# A nanobody interface on rotifer LAMTOR4

A cysteine, flanked by lysines on a largely nonpolar helical face, marks this site on late endosomal/lysosomal adaptor and MAPK and MTOR activator 4 (LAMTOR4) from Bdelloidea. All structures and binding effects here are computed, with none tested by experiment.

Target sequence: MSTAINKVFDNVPDCIGYLIMNEDGSVEHSHGELQNNEQAANLIYKMVLCAAKVSVHPTKQLAFKRFTVSDDQFVYCIACANHRIYVAKRRQESSTLA

Starting nanobody: QVQLQESGGGLVQPGGSLRLSCAASGFTVSDSPMSWVRQAPGEGREWVSVIMDGGSLKYYVDSVKGRFTIARDNVKNTLYLLMDSLKSDDTAVYYCAKEDFQHEPTLDSYWGQGTQVTVSS

Backbone model:
């Protein structure tokens, strides 16, 4: 399972959790800090749906293939491929004074 | 009944800054995902930024990352978009939107009337 996430994201450094969802938002697999985290899965799925609006084009359904969402502590790397939504959670890079 | 009122647009030079405001009524801004959407004449709509319910997660389209900041003020029930380092490509009407996930499989949004942002030298 971790191999699929590394393949999709090309080796996510400091990954602390991952999530694989079906196109309908149901969780296929979860691990680490995202394991059994229904609230996080629901929020991420909502963000994917919002991002899909940005890319609604008759011939370019793949416009939202990869993106990130973040807060002050974490970054969620998101990729949509093979009728799946892949999520890797990592900590925000500490940037003292940056 | 949901109402959204955008303000704060105007004419600025490249490199300038603006703060857009969206006063909301009929719902609490922290209870729904909120977004800023922009549309230039003759172009499609572009979701510029989204802030999820609860205020934790934010999205920015690549063209505005590092320049724009989305924020909520729950006391004033107001959504903001802080726009720095403005470019001519940012010229558009900016709309505040309340995202609604009640209708599957598509998302429905409630929109304000928009505020014009013009970036020109």
């Amino acid at each position: 399972m971790s191999t699929a996430i590394n393949k999709v994201f090309d080796n996510v450094p400091d990954c602390i959790g991952y999530l694989i969802m079906n196109e309908d938002g149901s969780v296929e697999h979860s691990h680490g800090e995202l394991q059994n985290n229904e609230q996080a899965a629901n929020l991420i799925y909502k963000m994917v749906l919002c991002a899909a609006k940005v890319s609604v084009h008759p011939t370019k359904q793949l416009a939202f293939k990869r993106f990130t969402v973040s807060d002050d502590q974490f970054v969620y790397c998101i990729a949509c491929a093979n009728h799946r939504i892949y999520v890797a959670k990592r900590r925000q890079e500490s940037s003292t004074l940056a | 009944q949901v109402q959204l009122q955008e303000s704060g647009g105007g004419l600025v030079q490249p490199g300038g800054s603006l703060r857009l405001s969206c006063a909301a009524s009929g719902f609490t801004v922290s209870d729904s995902p909120m977004s800023w959407v922009r549309q230039a004449p003759g172009e499609g709509r572009e979701w510029v930024s989204v802030i999820m319910d609860g205020g934790s997660l934010k999205y920015y389209v690549d063209s505005v990352k590092g320049r724009f900041t989305i924020a909520r003020d729950n006391v004033k029930n107001t959504l903001y978009l802080l726009m720095d380092s403005l470019k001519s490509d940012d010229t558009a009407v900016y709309y505040c939107a309340k995202e609604d996930f009640q209708h599957e499989p598509t998302l429905d949004s409630y929109w304000g009337q928009g505020t014009q942002v013009t970036v020109s030298s």

Numbering is sequential along each chain, not by an antibody scheme. The nanobody's CDR3 covers target Leu49, Cys50 and Lys53, while CDR2 spans target Met47 and the strand from Phe67 to Ser70. Each step applies swaps to the incumbent, the best nanobody so far, and they carry forward only where stated.

## CDR2 and CDR3 around the helix

Step 1 is D108S/S109V. Binder Asp108 grazes target Lys53, and binder Ser109 hydrogen-bonds to it. The pair ranks worse. No reliable pose emerges, but losing both an acid and a hydroxyl near the lysine may be the cost.

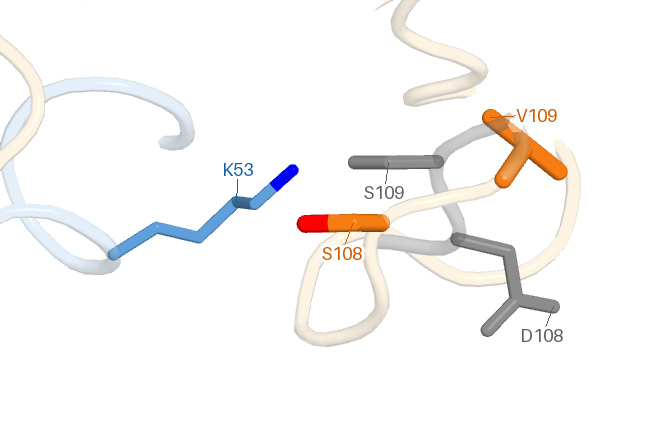
D108S/S109V beside target Lys53, with old side chains gray, new ones orange and target residues blue. Dashes in these pictures mark polar contacts in a single prediction; the description keeps to bonds found in a majority of the models.

Step 2, M52R/E99R, replaces a methionine lying against target Leu43, Lys46 and Met47, and a glutamate that touches Cys50 and salt-bridges Lys53. Predicted affinity falls sharply. The placement is uncertain, though the target's lysines plausibly repel the arginines.

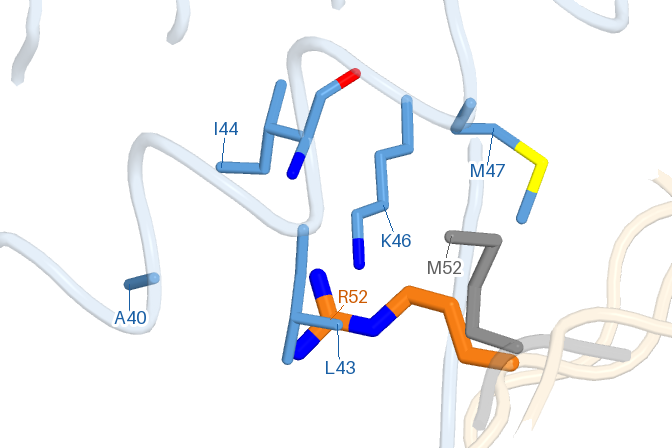
M52R overlaid on the earlier pose, near target Leu43, Lys46 and Met47.

Step 3 is S56G/F101R/L107R. The serine skims target Ser70 and Asp71; the phenylalanine and leucine cover target Leu49 and Cys50, reaching Lys46 and Lys53 respectively. The variant ranks far worse and has no dependable pose. Positive charges probably suit this lysine-edged nonpolar patch poorly.

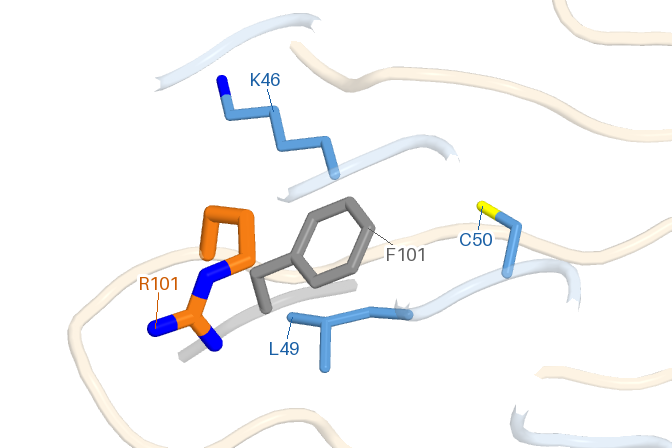
F101R with target Lys46, Leu49 and Cys50.

Step 4, D53E/L57F, alters an aspartate paired with target Lys46 and a leucine resting on target Val69, Ser70 and Tyr76. It is predicted to be strongly deleterious. The new contacts are unresolved; the ring may crowd the strand, but neither swap is isolated.

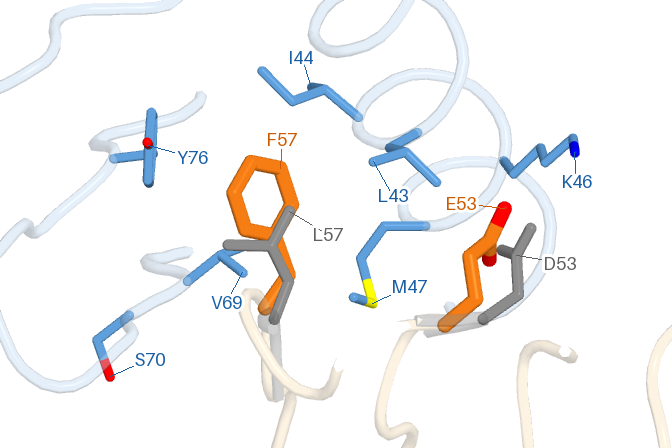
D53E/L57F near target Lys46, Val69, Ser70 and Tyr76.

In step 5, E104R/L107Y, the glutamate has no steady partner, and the leucine meets target Leu49, Cys50 and Lys53. Predicted affinity rises, making this the incumbent. Binder Arg104 brushes target Asn42 and Tyr45, while binder Tyr107 lies against target Leu49 and Lys53. The ring may cover the lysine's long side chain better, though either swap could contribute.

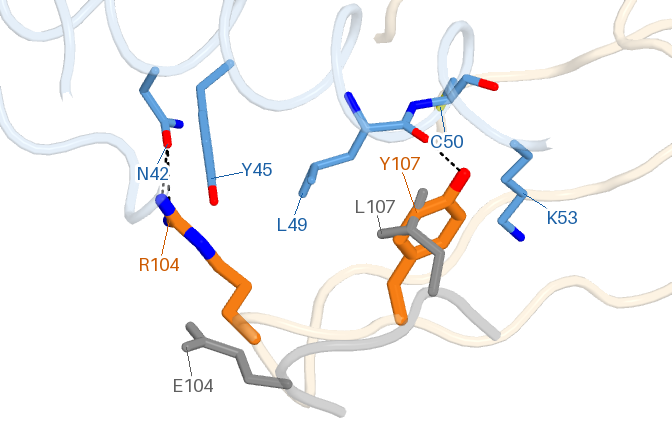
E104R/L107Y with target Asn42, Tyr45, Leu49 and Lys53.

## Between helix and strand

Step 6 is D53R/Y59T/R104Q. The aspartate pairs with target Lys46, the tyrosine sits among target Met47, Ala51, Phe67 and Val69, and the arginine grazes target Asn42 and Tyr45. The result comes out far behind in the prediction, without a settled pose. Charge reversal and lost aromatic packing are both plausible causes.

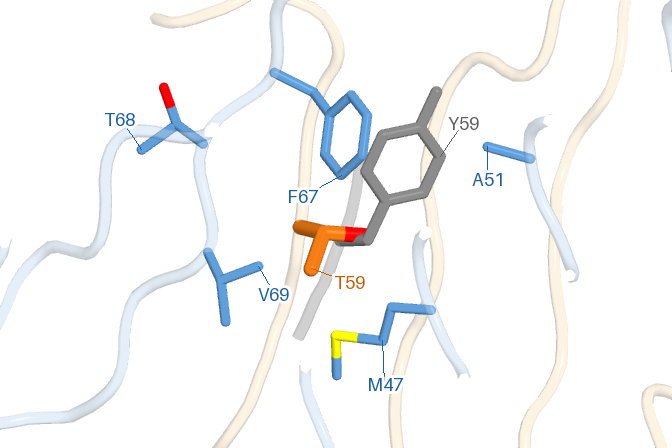
Y59T among target Met47, Ala51, Phe67 and Val69.

Step 7, K58Y/Y59M/Y107T, changes that same tyrosine, a lysine whose backbone hydrogen-bonds to that of target Ser70, and the ring covering target Leu49 and Lys53. It ranks far worse. Binder Tyr58 keeps the backbone bond and leans on target Ser70 and Asp71, and the methionine retains the old ring's partners except Ala51. The threonine scarcely reaches target Lys53, and the salt bridge to target Lys46 disappears. Thinner coverage of the helix may explain the loss.

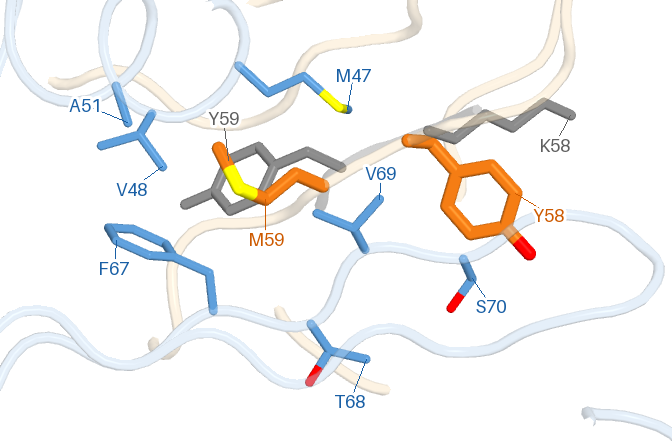
K58Y/Y59M near target Met47, Phe67, Val69 and Ser70.

Step 8 is L57V/F101Y. The leucine touches target Leu43, Val69, Ser70 and Tyr76, and the phenylalanine touches target Lys46, Leu49 and Cys50. The variant is predicted to bind much more weakly. Its pose is unreliable; valine may be too short, or the added hydroxyl hard to bury.

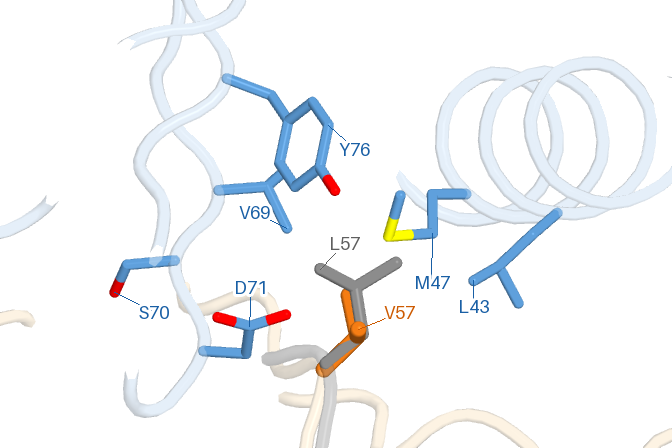
L57V with target Leu43, Val69, Ser70 and Tyr76.

Step 9, V50Y/Y59F, replaces a valine against target Met47 and Cys50, and the tyrosine beside target Met47 and Phe67. Predicted affinity falls steeply, and no clear pose remains. Extra bulk at the first position or the missing hydroxyl at the second could be responsible.

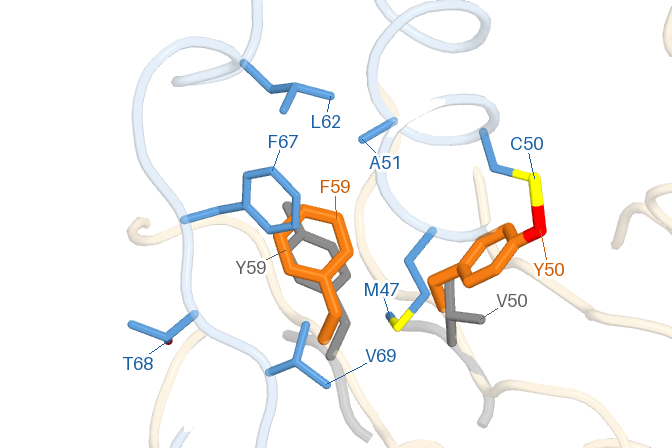
V50Y/Y59F near target Met47, Cys50 and Phe67.

Step 10 is S56F/L57I/Y107R. The serine skims target Ser70 through Asp72, the leucine spans target Leu43 and the strand, and the tyrosine covers target Leu49 and Lys53. The set ranks far worse and cannot be placed reliably. As in step 3, arginine near target Lys53 is one suspect.

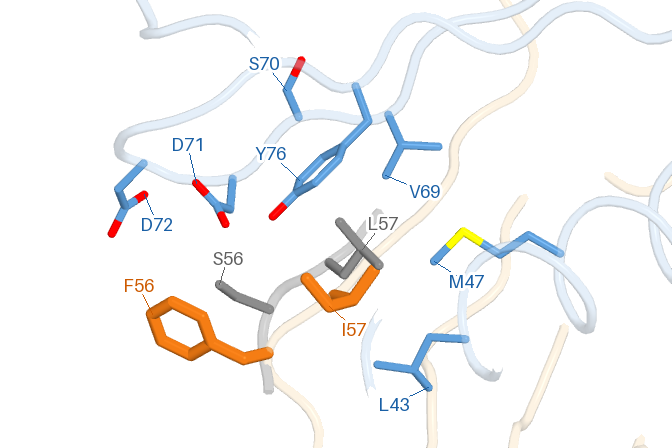
S56F/L57I near target Leu43, Val69, Asp71 and Asp72.

Step 11, S56Y/L57H/P105M, changes the same serine and leucine, plus a proline with no steady contact. It is predicted to be roughly neutral, so the incumbent stays. The histidine touches only target Leu43, and the other new side chains find no stable partner. The pose shifts: binder Val50 and Met52 leave target Met47, while framework Val37 gains target Val54 and framework Trp47 trades target Lys53 for Ala51 and Val69. These gains may offset the losses.

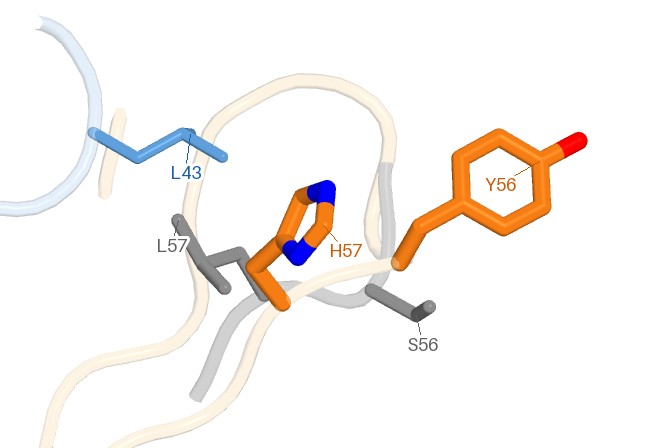
S56Y/L57H beside target Leu43, with the old binder overlaid on the new pose.

Step 12, Y59F/Y107E, replaces the tyrosines facing target Met47 and Phe67 on one side and Leu49 and Lys53 on the other. It comes out far behind in the prediction, with contacts undetermined. Y59F recurs from step 9, hinting that the hydroxyl matters, but losing the other ring could suffice.

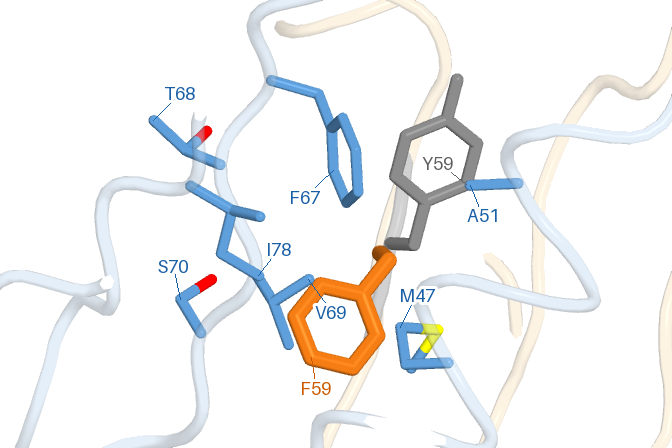
Y59F overlaid on the earlier pose, near target Met47, Ala51 and Phe67.

## The charged rim and neighboring core

Step 13 is D53E/S109V, affecting the salt bridge to target Lys46 and a hydrogen bond to target Lys53. It is predicted to bind more tightly and becomes the incumbent. Binder Glu53 keeps the bridge and adds packing with target Leu43, while binder Val109 only brushes target Lys53. The longer acid may fit better. In hindsight, suspicion shifts toward D108S in step 1 and L57F in step 4, although the background differs.

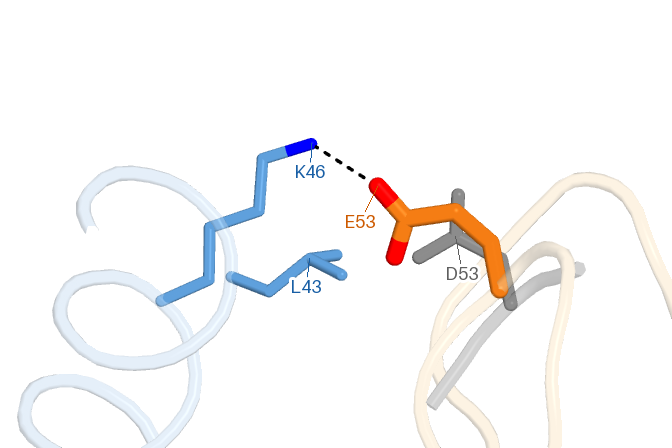
D53E with target Leu43 and Lys46.

Step 14, V50L/E53F/Y59V, replaces that glutamate, the valine on target Met47 and Cys50, and the tyrosine on target Met47 and Phe67. It ranks far worse. No trustworthy pose results, possibly because a salt bridge and a central ring go together.

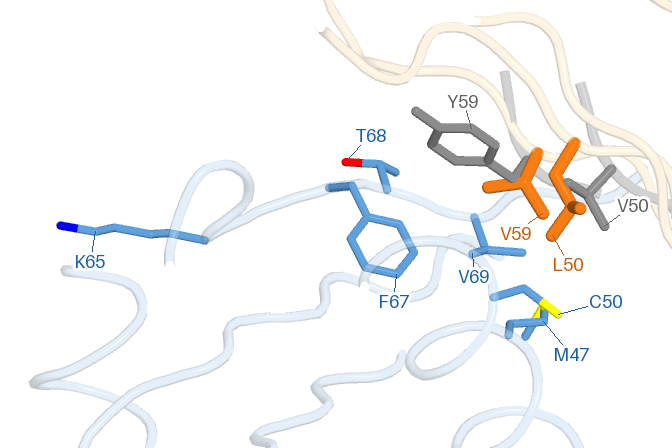
V50L/Y59V near target Met47, Cys50 and Phe67.

Step 15 is S30Y/S56N/K58R. Binder Ser30 lacks a steady contact, binder Ser56 skims target Ser70 through Asp72, and the lysine pairs backbones with target Ser70. The set is predicted to be beneficial and becomes the incumbent. Binder Arg58 keeps the backbone bond and salt-bridges target Asp72, and binder Leu57 gains target Met47. The other swaps add no contacts of their own, so the bridge is a likely but unisolated cause.

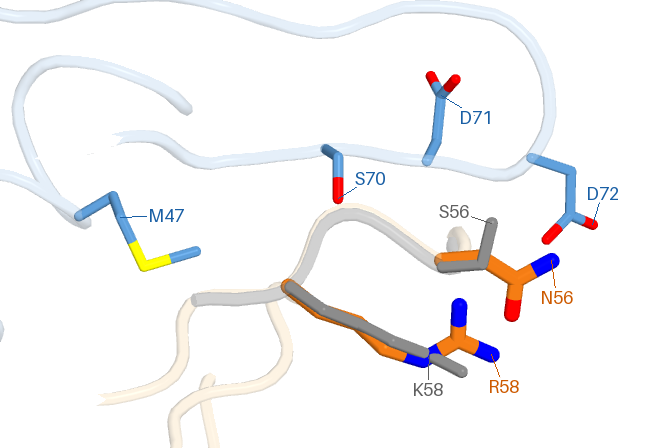
S56N/K58R with target Ser70, Asp71 and Asp72.

Step 16, M52W/R58M, changes that arginine and the methionine against target Leu43, Lys46 and Met47. Predicted affinity falls a long way, leaving the pose in doubt. Tryptophan may be too bulky for the helix face, and methionine cannot form the bridge.

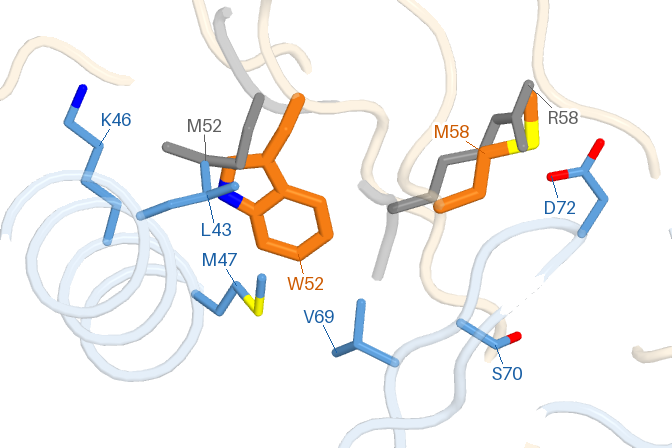
M52W/R58M near target Leu43, Lys46, Met47 and Asp72.

Step 17, R58K/E99I, replaces the salt-bridge partners of target Asp72 and Lys53, the glutamate also touching target Cys50. It ranks about the same, and the incumbent stays. Both bridges vanish, the backbone bond persists, and the isoleucine just grazes target Cys50. Binder Trp47 and Tyr107 gain packing with that cysteine, and Trp47 hydrogen-bonds to its backbone, which may compensate.

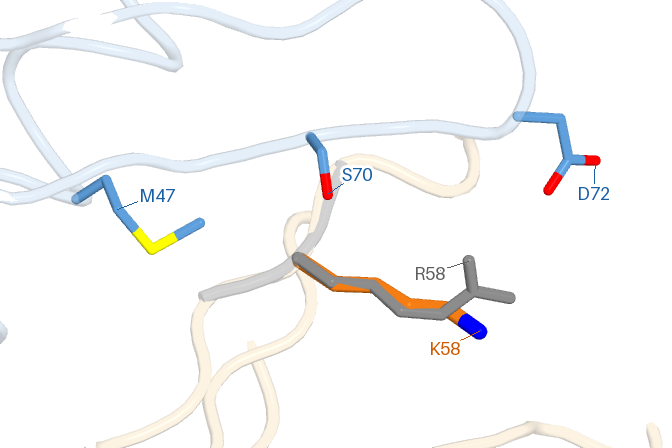
R58K with target Met47, Ser70 and Asp72.

## The whole interface

The best design comes from step 15 and carries S30Y/D53E/S56N/K58R/E104R/L107Y/S109V. It ranks far better than the start, with a confidently modeled interface.

Final nanobody: QVQLQESGGGLVQPGGSLRLSCAASGFTVYDSPMSWVRQAPGEGREWVSVIMEGGNLRYYVDSVKGRFTIARDNVKNTLYLLMDSLKSDDTAVYYCAKEDFQHRPTYDVYWGQGTQVTVSS

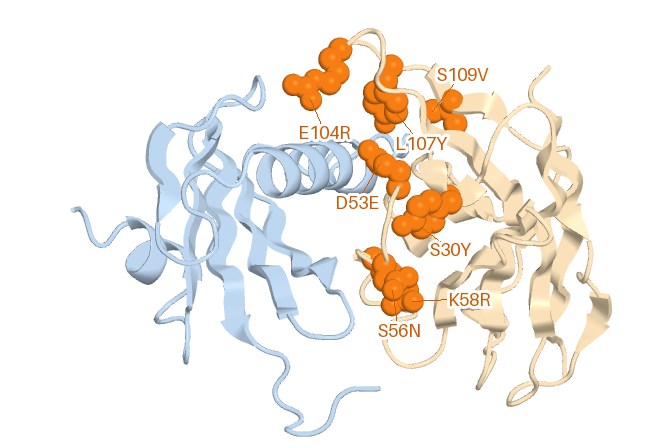
The final complex, with the target pale blue, the binder pale orange and side chains changed from the start as orange spheres.

The predictions favor a largely nonpolar core of binder Val50, Met52, Leu57, Tyr59 and Phe101 over target Leu43, Met47, Leu49, Cys50 and the adjoining strand. Every variant replacing binder Tyr59 ranks far worse, although always alongside other swaps.

At the rim, they favor binder Glu53 against target Lys46, and binder Tyr107, which in the final model both covers and hydrogen-bonds to target Lys53. Along the strand, binder Lys65 hydrogen-bonds to target Thr68, and binder Arg58 pairs backbones with target Ser70. The salt bridges to target Asp72 and Lys53 appear replaceable when other contacts form. The models argue against arginine at binder positions 52, 53, 99, 101 and 107, near the target's lysines, and against assuming that a conservative swap in the core is harmless.